# Side-chain changes in a minibinder against acyl carrier protein

The starting design was a helical minibinder of 68 residues, set against a largely helical face of an acyl carrier protein from Bacteroidota. All structures and binding outcomes described here were computed, and none was measured.

Target sequence: MNNSEKLLNVFSNALGIRKDKVNDQLAYQTFPQWDSISHMVLITELEDAFEIQLNDKDVLQMDTYSNVKSQLQKYNISFD

Starting binder sequence: SIELEGEEEFRAMPEYRPIYAAILQEVKKALRRTKREDGDNYPAIHRAIRDTVIRLVREALKALGLLN

The two are predicted to dock like this:
């Protein structure tokens, strides 16, 4: 499974939404299913799926689908 | 989103980040435990995590004087 597919699965499961709703317009608190609780679920699932430990500063920057991808690139995870 | 009395004021405080980080660590433990017991049952995971977060946020708000 490539990183892009893995990321879509993580978002879909953590937020409880269909994969076709996961796109660059998806934003924390603008999208109802992405709230404080699902954000924490998302962070945990990202760590488990990509086998990384996210630091607190990076977690707080993960407020859009695009920004999640940008932060994961710091951990050598590419989304080509 | 989950809105508790005082949550907006809490987010603006310098205590927010370390308390959020502590809550997140407890959430990770609870989520991983629930997955071991119930698998990838995300409705069950979300229910277990919701109760944990609400309790810990309320405790933090009380300690900061933002909730009676």
């Amino acid at each position: 499974m490539n990183n892009s597919e893995k990321l879509l699965n993580v978002f879909s499961n953590a937020l409880g939404i269909r994969k076709d709703k996961v796109n660059d317009q998806l934003a924390y608190q603008t999208f109802p299913q992405w709230d404080s609780i699902s954000h924490m679920v998302l962070i945990t699932e990202l760590e488990d799926a990509f086998e990384i430990q996210l630091n607190d500063k990076d977690v707080l920057q993960m407020d859009t689908y695009s920004n999640v991808k940008s932060q994961l690139q710091k951990y050598n995870i590419s989304f080509d | 989103s989950i809105e508790l009395e005082g949550e907006e004021e809490f987010r603006a405080m310098p205590e927010y980040r370390p308390i959020y980080a502590a809550i997140l660590q407890e959430v990770k433990k609870a989520l991983r435990r629930t997955k071991r017991e119930d698998g990838d049952n995300y409705p069950a995971i979300h229910r277990a995590i919701r109760d944990t977060v609400i309790r810990l946020v309320r405790e933090a708000l009380k300690a900061l004087g933002l909730l009676n």

The binder's second helix supplied much of the interface. Its Y20, I23, L24 and V27 gathered around target M40, while its K28, R32 and K35 formed salt bridges with an acidic patch made of target E45, E47 and D48. The third helix lay against target I37 and V41 and reached N13, A14 and E45. From the first helix, binder I2 also met target I37.

Each mutant was made from, and compared with, the best design so far, called the baseline.

## 1. S1->H

The change S1->H left predicted affinity about the same. At the binder's amino terminus, serine and histidine alike only grazed target P32 and D35, so the larger side chain apparently had little to engage. The starting design remained the baseline.

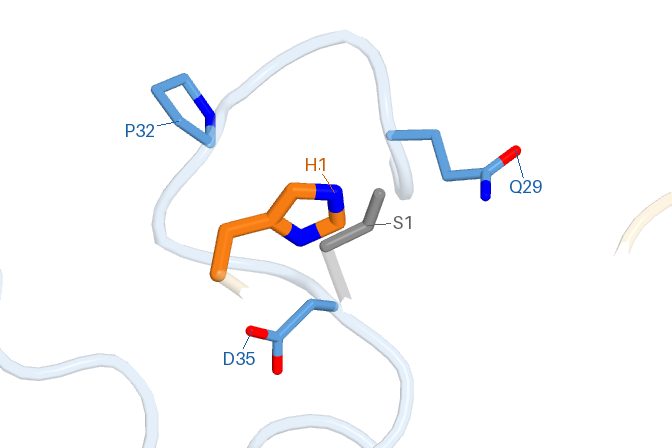
Binder S1->H is shown near target Q29, P32 and D35, with the old side chain gray, the new one orange and target residues blue. The close-ups each come from a single predicted structure, whose polar contacts are dashed; only those that persist from model to model count as bonds in the text.

## 2. R17->Q

With R17->Q in the second helix, predicted binding was essentially unchanged. Both side chains rested against target L60, which suggests that this contact depended on their methylene groups and did not need a positive charge. The mutant was set aside.

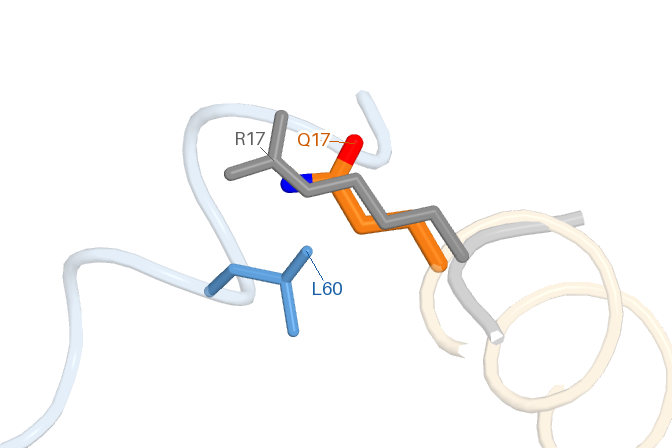
Binder R17->Q is shown beside target L60.

## 3. E7->A, R11->W and K28->R

Combining E7->A, R11->W and K28->R produced no clear predicted gain or loss. In the first helix, alanine gave up a faint contact with target S36, whereas tryptophan hydrogen-bonded to that serine and reached target M40. Binder E8 also came against target Q29, but binder I2 left target I37.

In the second helix, arginine preserved the salt bridge that lysine had made with target E47. The changes may have been individually minor or may have offset one another, and none was kept.

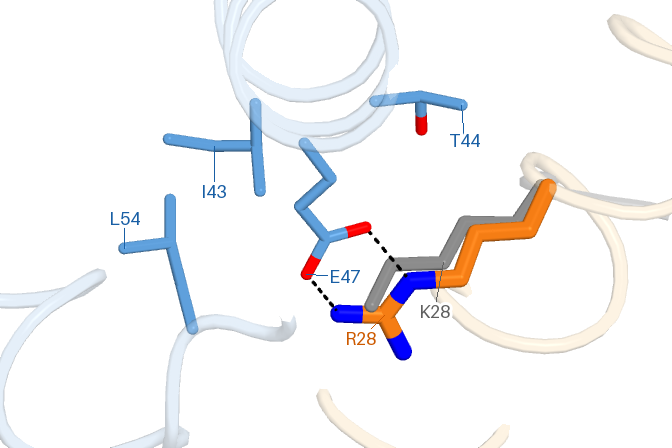
Binder K28->R is shown with target I43, T44, E47 and L54.

## 4. L31->I, K35->F and H46->N

The mutant carrying L31->I, K35->F and H46->N was predicted to bind more weakly. Isoleucine retained leucine's contacts with target V41 and T44, but phenylalanine could not replace the salt bridge to target E45. In the third helix, asparagine lost histidine's hydrogen bond to the backbone of target A14, and binder Y42 no longer lay against target E45.

The lost polar interactions are a plausible cause, although no single change was isolated. The baseline stood.

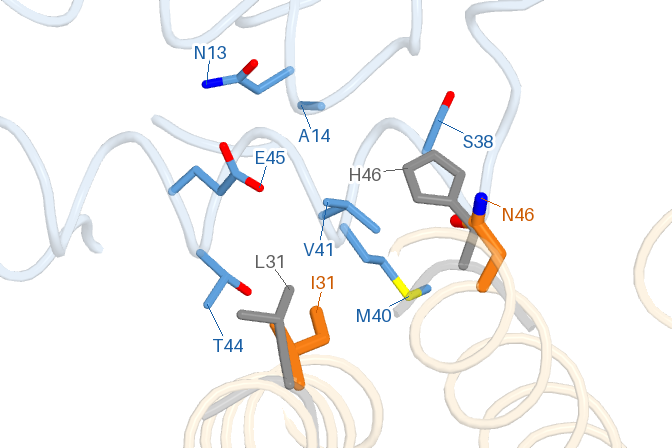
Binder L31->I and H46->N are shown with target N13, A14, S38, M40, V41, T44 and E45.

## 5. Y20->L

Predicted affinity decreased sharply with Y20->L. In the baseline, this second-helix tyrosine hydrogen-bonded to target H39 and lay against target M40 and L60. The mutant could not be placed reliably on the target, so its contacts were unknown. Leucine is hydrophobic but lacks tyrosine's reach, flat ring and hydroxyl, and it probably filled the site poorly. Tyrosine was retained.

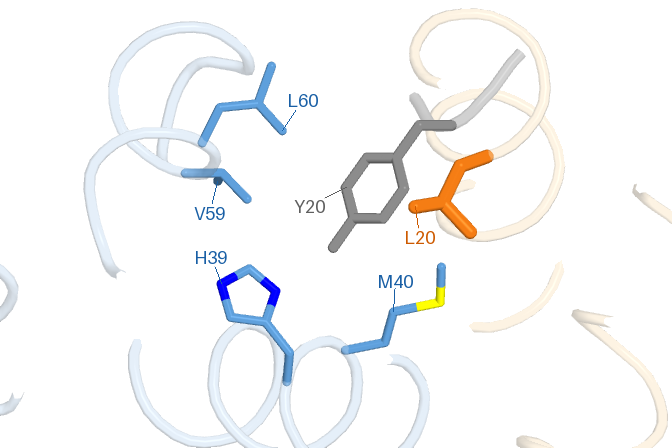
Binder Y20->L is shown with the mutant laid onto the baseline pose, beside target H39, M40, V59 and L60.

## 6. A21->T, R32->V and R50->H

Together, A21->T, R32->V and R50->H were strongly disfavored by the calculation. Binder A21 had contacted target D56, binder R50 had rested on target I37, and binder R32 had formed salt bridges with target E47 and D48. No dependable arrangement emerged for the mutant. Since valine cannot form salt bridges, R32->V was a reasonable suspect, but the other changes may have contributed. All three were dropped.

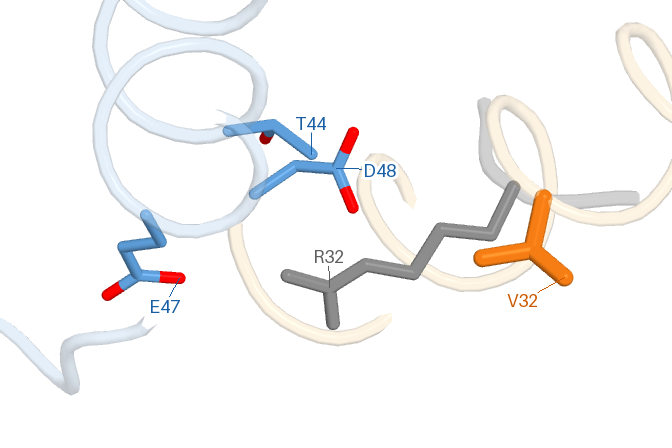
Binder R32->V is shown with target T44, E47 and D48.

## 7. R17->Q, L31->V and I49->A

The combination of R17->Q, L31->V and I49->A gave a large predicted gain. Yet each new side chain made less contact than the old one. Glutamine only brushed target L60, valine kept target T44 but released V41, and alanine in the third helix merely skimmed target I37 and V41.

New contacts appeared nearby: binder K35 settled against target E45, binder I45 against target V41, and binder H46 against target S38. Reduced bulk around target V41 may have let the helices seat more comfortably. R17->Q alone had made little difference, which points toward the other two changes without separating them. This mutant became the baseline.

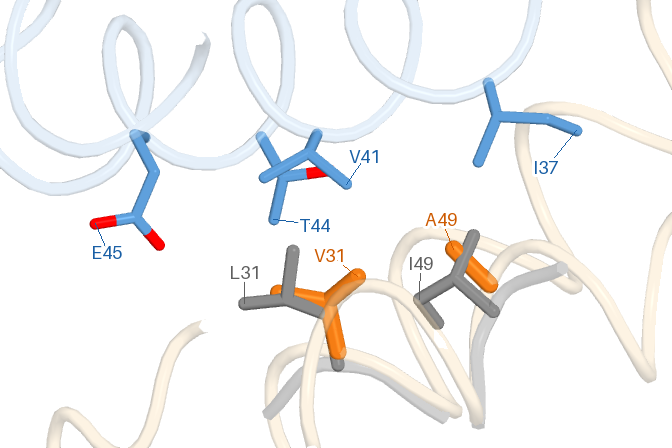
Binder L31->V and I49->A are shown with target I37, V41, T44 and E45.

## 8. A21->N, Y42->A and H46->Q

Predicted binding was weaker after A21->N, Y42->A and H46->Q. Asparagine added a hydrogen bond to target D56. Removing the tyrosine ring, however, cost a hydrogen bond to target E45 and most of the contact with target N13 and E45. Glutamine preserved the bond to the backbone of target A14 but lost histidine's fit against target S38 and V41.

The third helix's losses plausibly outweighed the added hydrogen bond, and the changes were discarded.

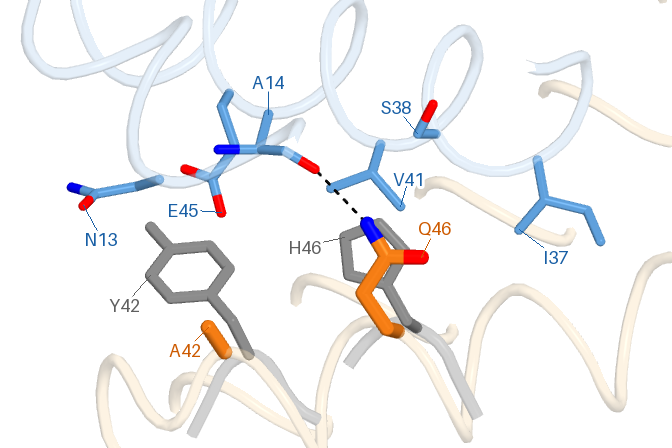
Binder H46->Q and Y42->A are shown with target N13, A14, I37, S38, V41 and E45.

## 9. E7->L

The single change E7->L increased predicted affinity greatly. This first-helix glutamate had no persistent partner in the baseline, whereas leucine lay against target M40. Binder L4 also gained contact with target I37, and binder E8 formed a hydrogen bond to target Y28. In exchange, binder Y20 lost its hydrogen bond to target H39, and binder I23 left target M40.

A nonpolar side chain long enough to reach the methionine probably helped anchor the first helix. Alanine at this position, in mutant 3, had made no such contact. E7->L was carried forward into the baseline.

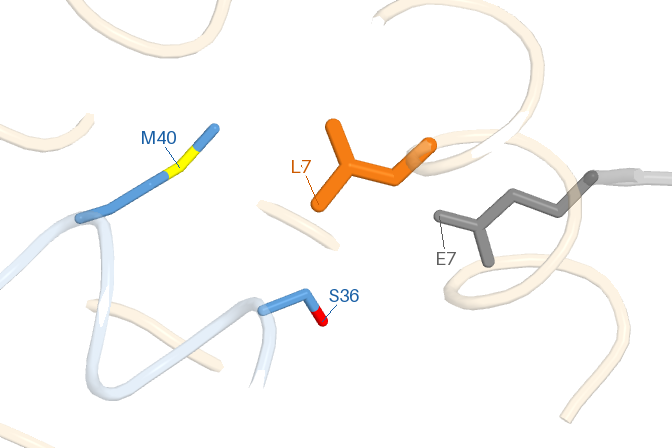
Binder E7->L is shown with the old binder laid onto the new pose, beside target S36 and M40.

## 10. Y42->R

The Y42->R mutant was predicted to bind about as tightly as the baseline. Arginine stayed against target N13, hydrogen-bonded to its backbone, and replaced tyrosine's hydrogen bond to target E45 with a salt bridge. However, binder K35 lost its close fit against target E45 and its salt bridge to target D48, while binder D40 came near the like-charged target E45. These effects may have cancelled, and tyrosine stayed.

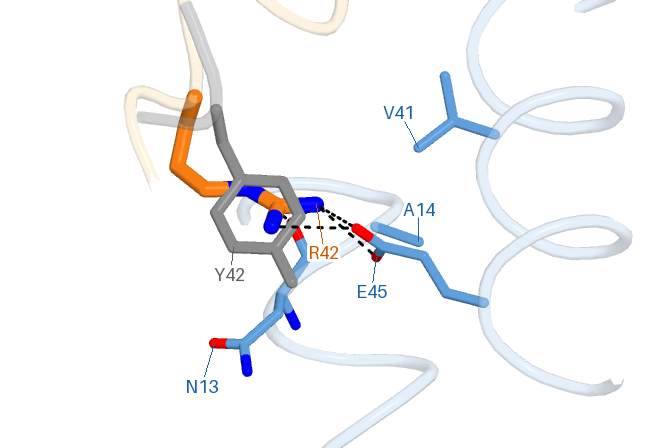
Binder Y42->R is shown with target N13, A14, V41 and E45.

## 11. K28->E

The change K28->E caused a large predicted loss. Lysine had extended from the second helix along target T44 and paired with target E47. The mutant's position on the target was uncertain, but glutamate would be expected to turn that attraction into repulsion. This reading agrees with mutant 3, in which arginine preserved both charge and salt bridge. The baseline kept lysine.

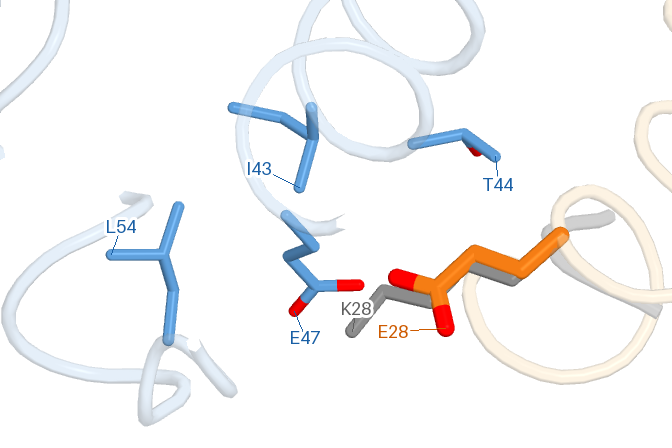
Binder K28->E is shown with target I43, T44, E47 and L54.

## 12. Y16->L, D38->L and R50->E

The calculation neither favored nor disfavored the set Y16->L, D38->L and R50->E. Binder positions 16 and 38 had no lasting target contact before or after. At position 50, glutamate leaned on target I37 as arginine had, suggesting that the aliphatic part of the side chain mattered more than its charge. The baseline was unchanged.

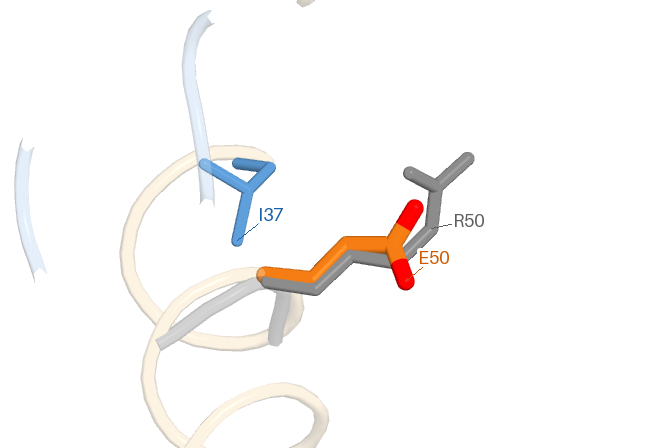
Binder R50->E is shown beside target I37.

## 13. A21->H

Predicted affinity held roughly steady with A21->H. Histidine kept alanine's contact with target D56 and also reached target L60. This part of the second helix evidently had room for a ring, but the contacts did not explain why the extra reach brought no benefit. The change was not adopted.

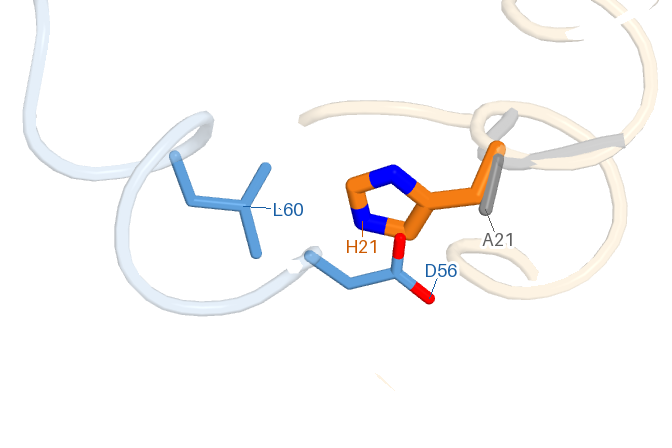
Binder A21->H is shown with target D56 and L60.

## 14. L4->D

L4->D made little difference to predicted binding. Leucine in the first helix had rested on target I37, whereas aspartate only grazed target S36. The lost contact may have been dispensable because the third helix also covered that isoleucine. The baseline retained leucine.

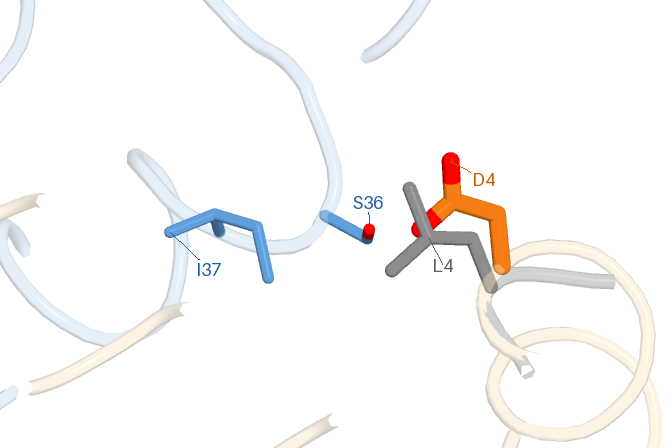
Binder L4->D is shown with target S36 and I37.

## 15. L24->Q, K35->R and I45->Y

After L24->Q, K35->R and I45->Y, predicted affinity was comparable to that of the baseline. Glutamine made only light contact with target M40, I43 and V59, the hydrophobic group that leucine had occupied. Arginine maintained the salt bridges to target E45 and D48, and tyrosine took isoleucine's place on target V41.

New contacts from binder I23 to target M40 and from binder Y42 to target A14 may have compensated, so the result did not establish that L24->Q was harmless alone. None of the changes was kept.

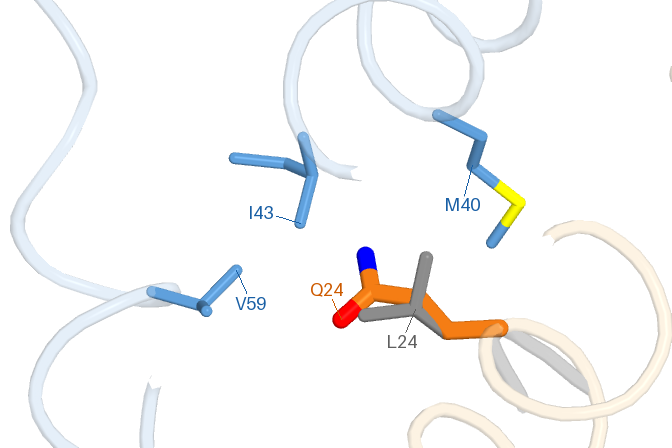
Binder L24->Q is shown with target M40, I43 and V59.

## 16. R32->D

With R32->D, predicted binding was far weaker. Arginine had reached across target T44 to pair with target E47 and D48. The calculation found no trustworthy placement for the mutant, but a short, negative side chain would probably lose both salt bridges and repel the acidic patch. The loss of this arginine could also account for mutant 6. The change was rejected.

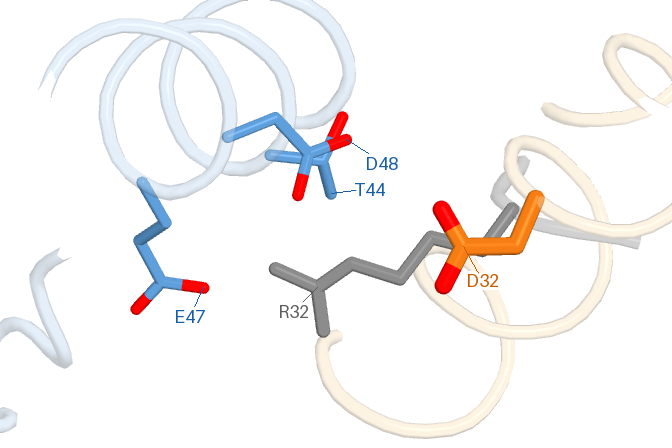
Binder R32->D is shown with target T44, E47 and D48.

## The resulting design and the target's preferences

The best design overall was mutant 9, which carried E7->L, R17->Q, L31->V and I49->A. It was predicted to bind far more tightly than the starting design, and its interface was modelled with confidence.

Final binder sequence: SIELEGLEEFRAMPEYQPIYAAILQEVKKAVRRTKREDGDNYPAIHRAARDTVIRLVREALKALGLLN

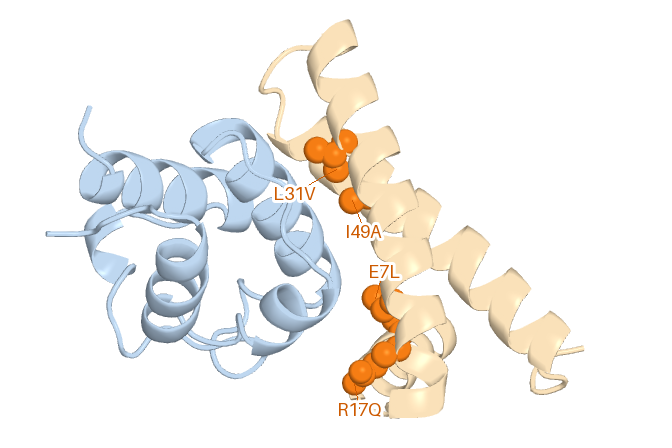
The whole final complex is shown with the target pale blue, the binder pale orange and the side chains that differ from the start as orange spheres.

The predictions favored hydrophobic cover for target M40, supplied by binder L7, Y20, L24 and V27. Single changes supported leucine at position 7 and tyrosine at 20. The tyrosine's ring may have mattered more than its hydrogen bond to target H39, which the final design lacked.

Opposite target E45, E47 and D48, the predictions favored long, positive side chains at binder positions 28 and 32 and, less certainly, 35. Near target V41, they favored the smaller pair of valine at binder position 31 and alanine at 49, tested only as part of a group. Binder position 42 accepted tyrosine or arginine, both able to span target N13 and E45, while histidine at 46 combined a backbone hydrogen bond with close surface contact.

The clearest things to avoid, according to the calculations, were acidic residues at binder positions 28 and 32 and leucine in place of the ring at 20. Combinations that stripped contacts from binder positions 35, 42 and 46 were also disfavored, whereas positions 1, 4, 16, 17, 21, 38 and 50 each tolerated at least one alternative.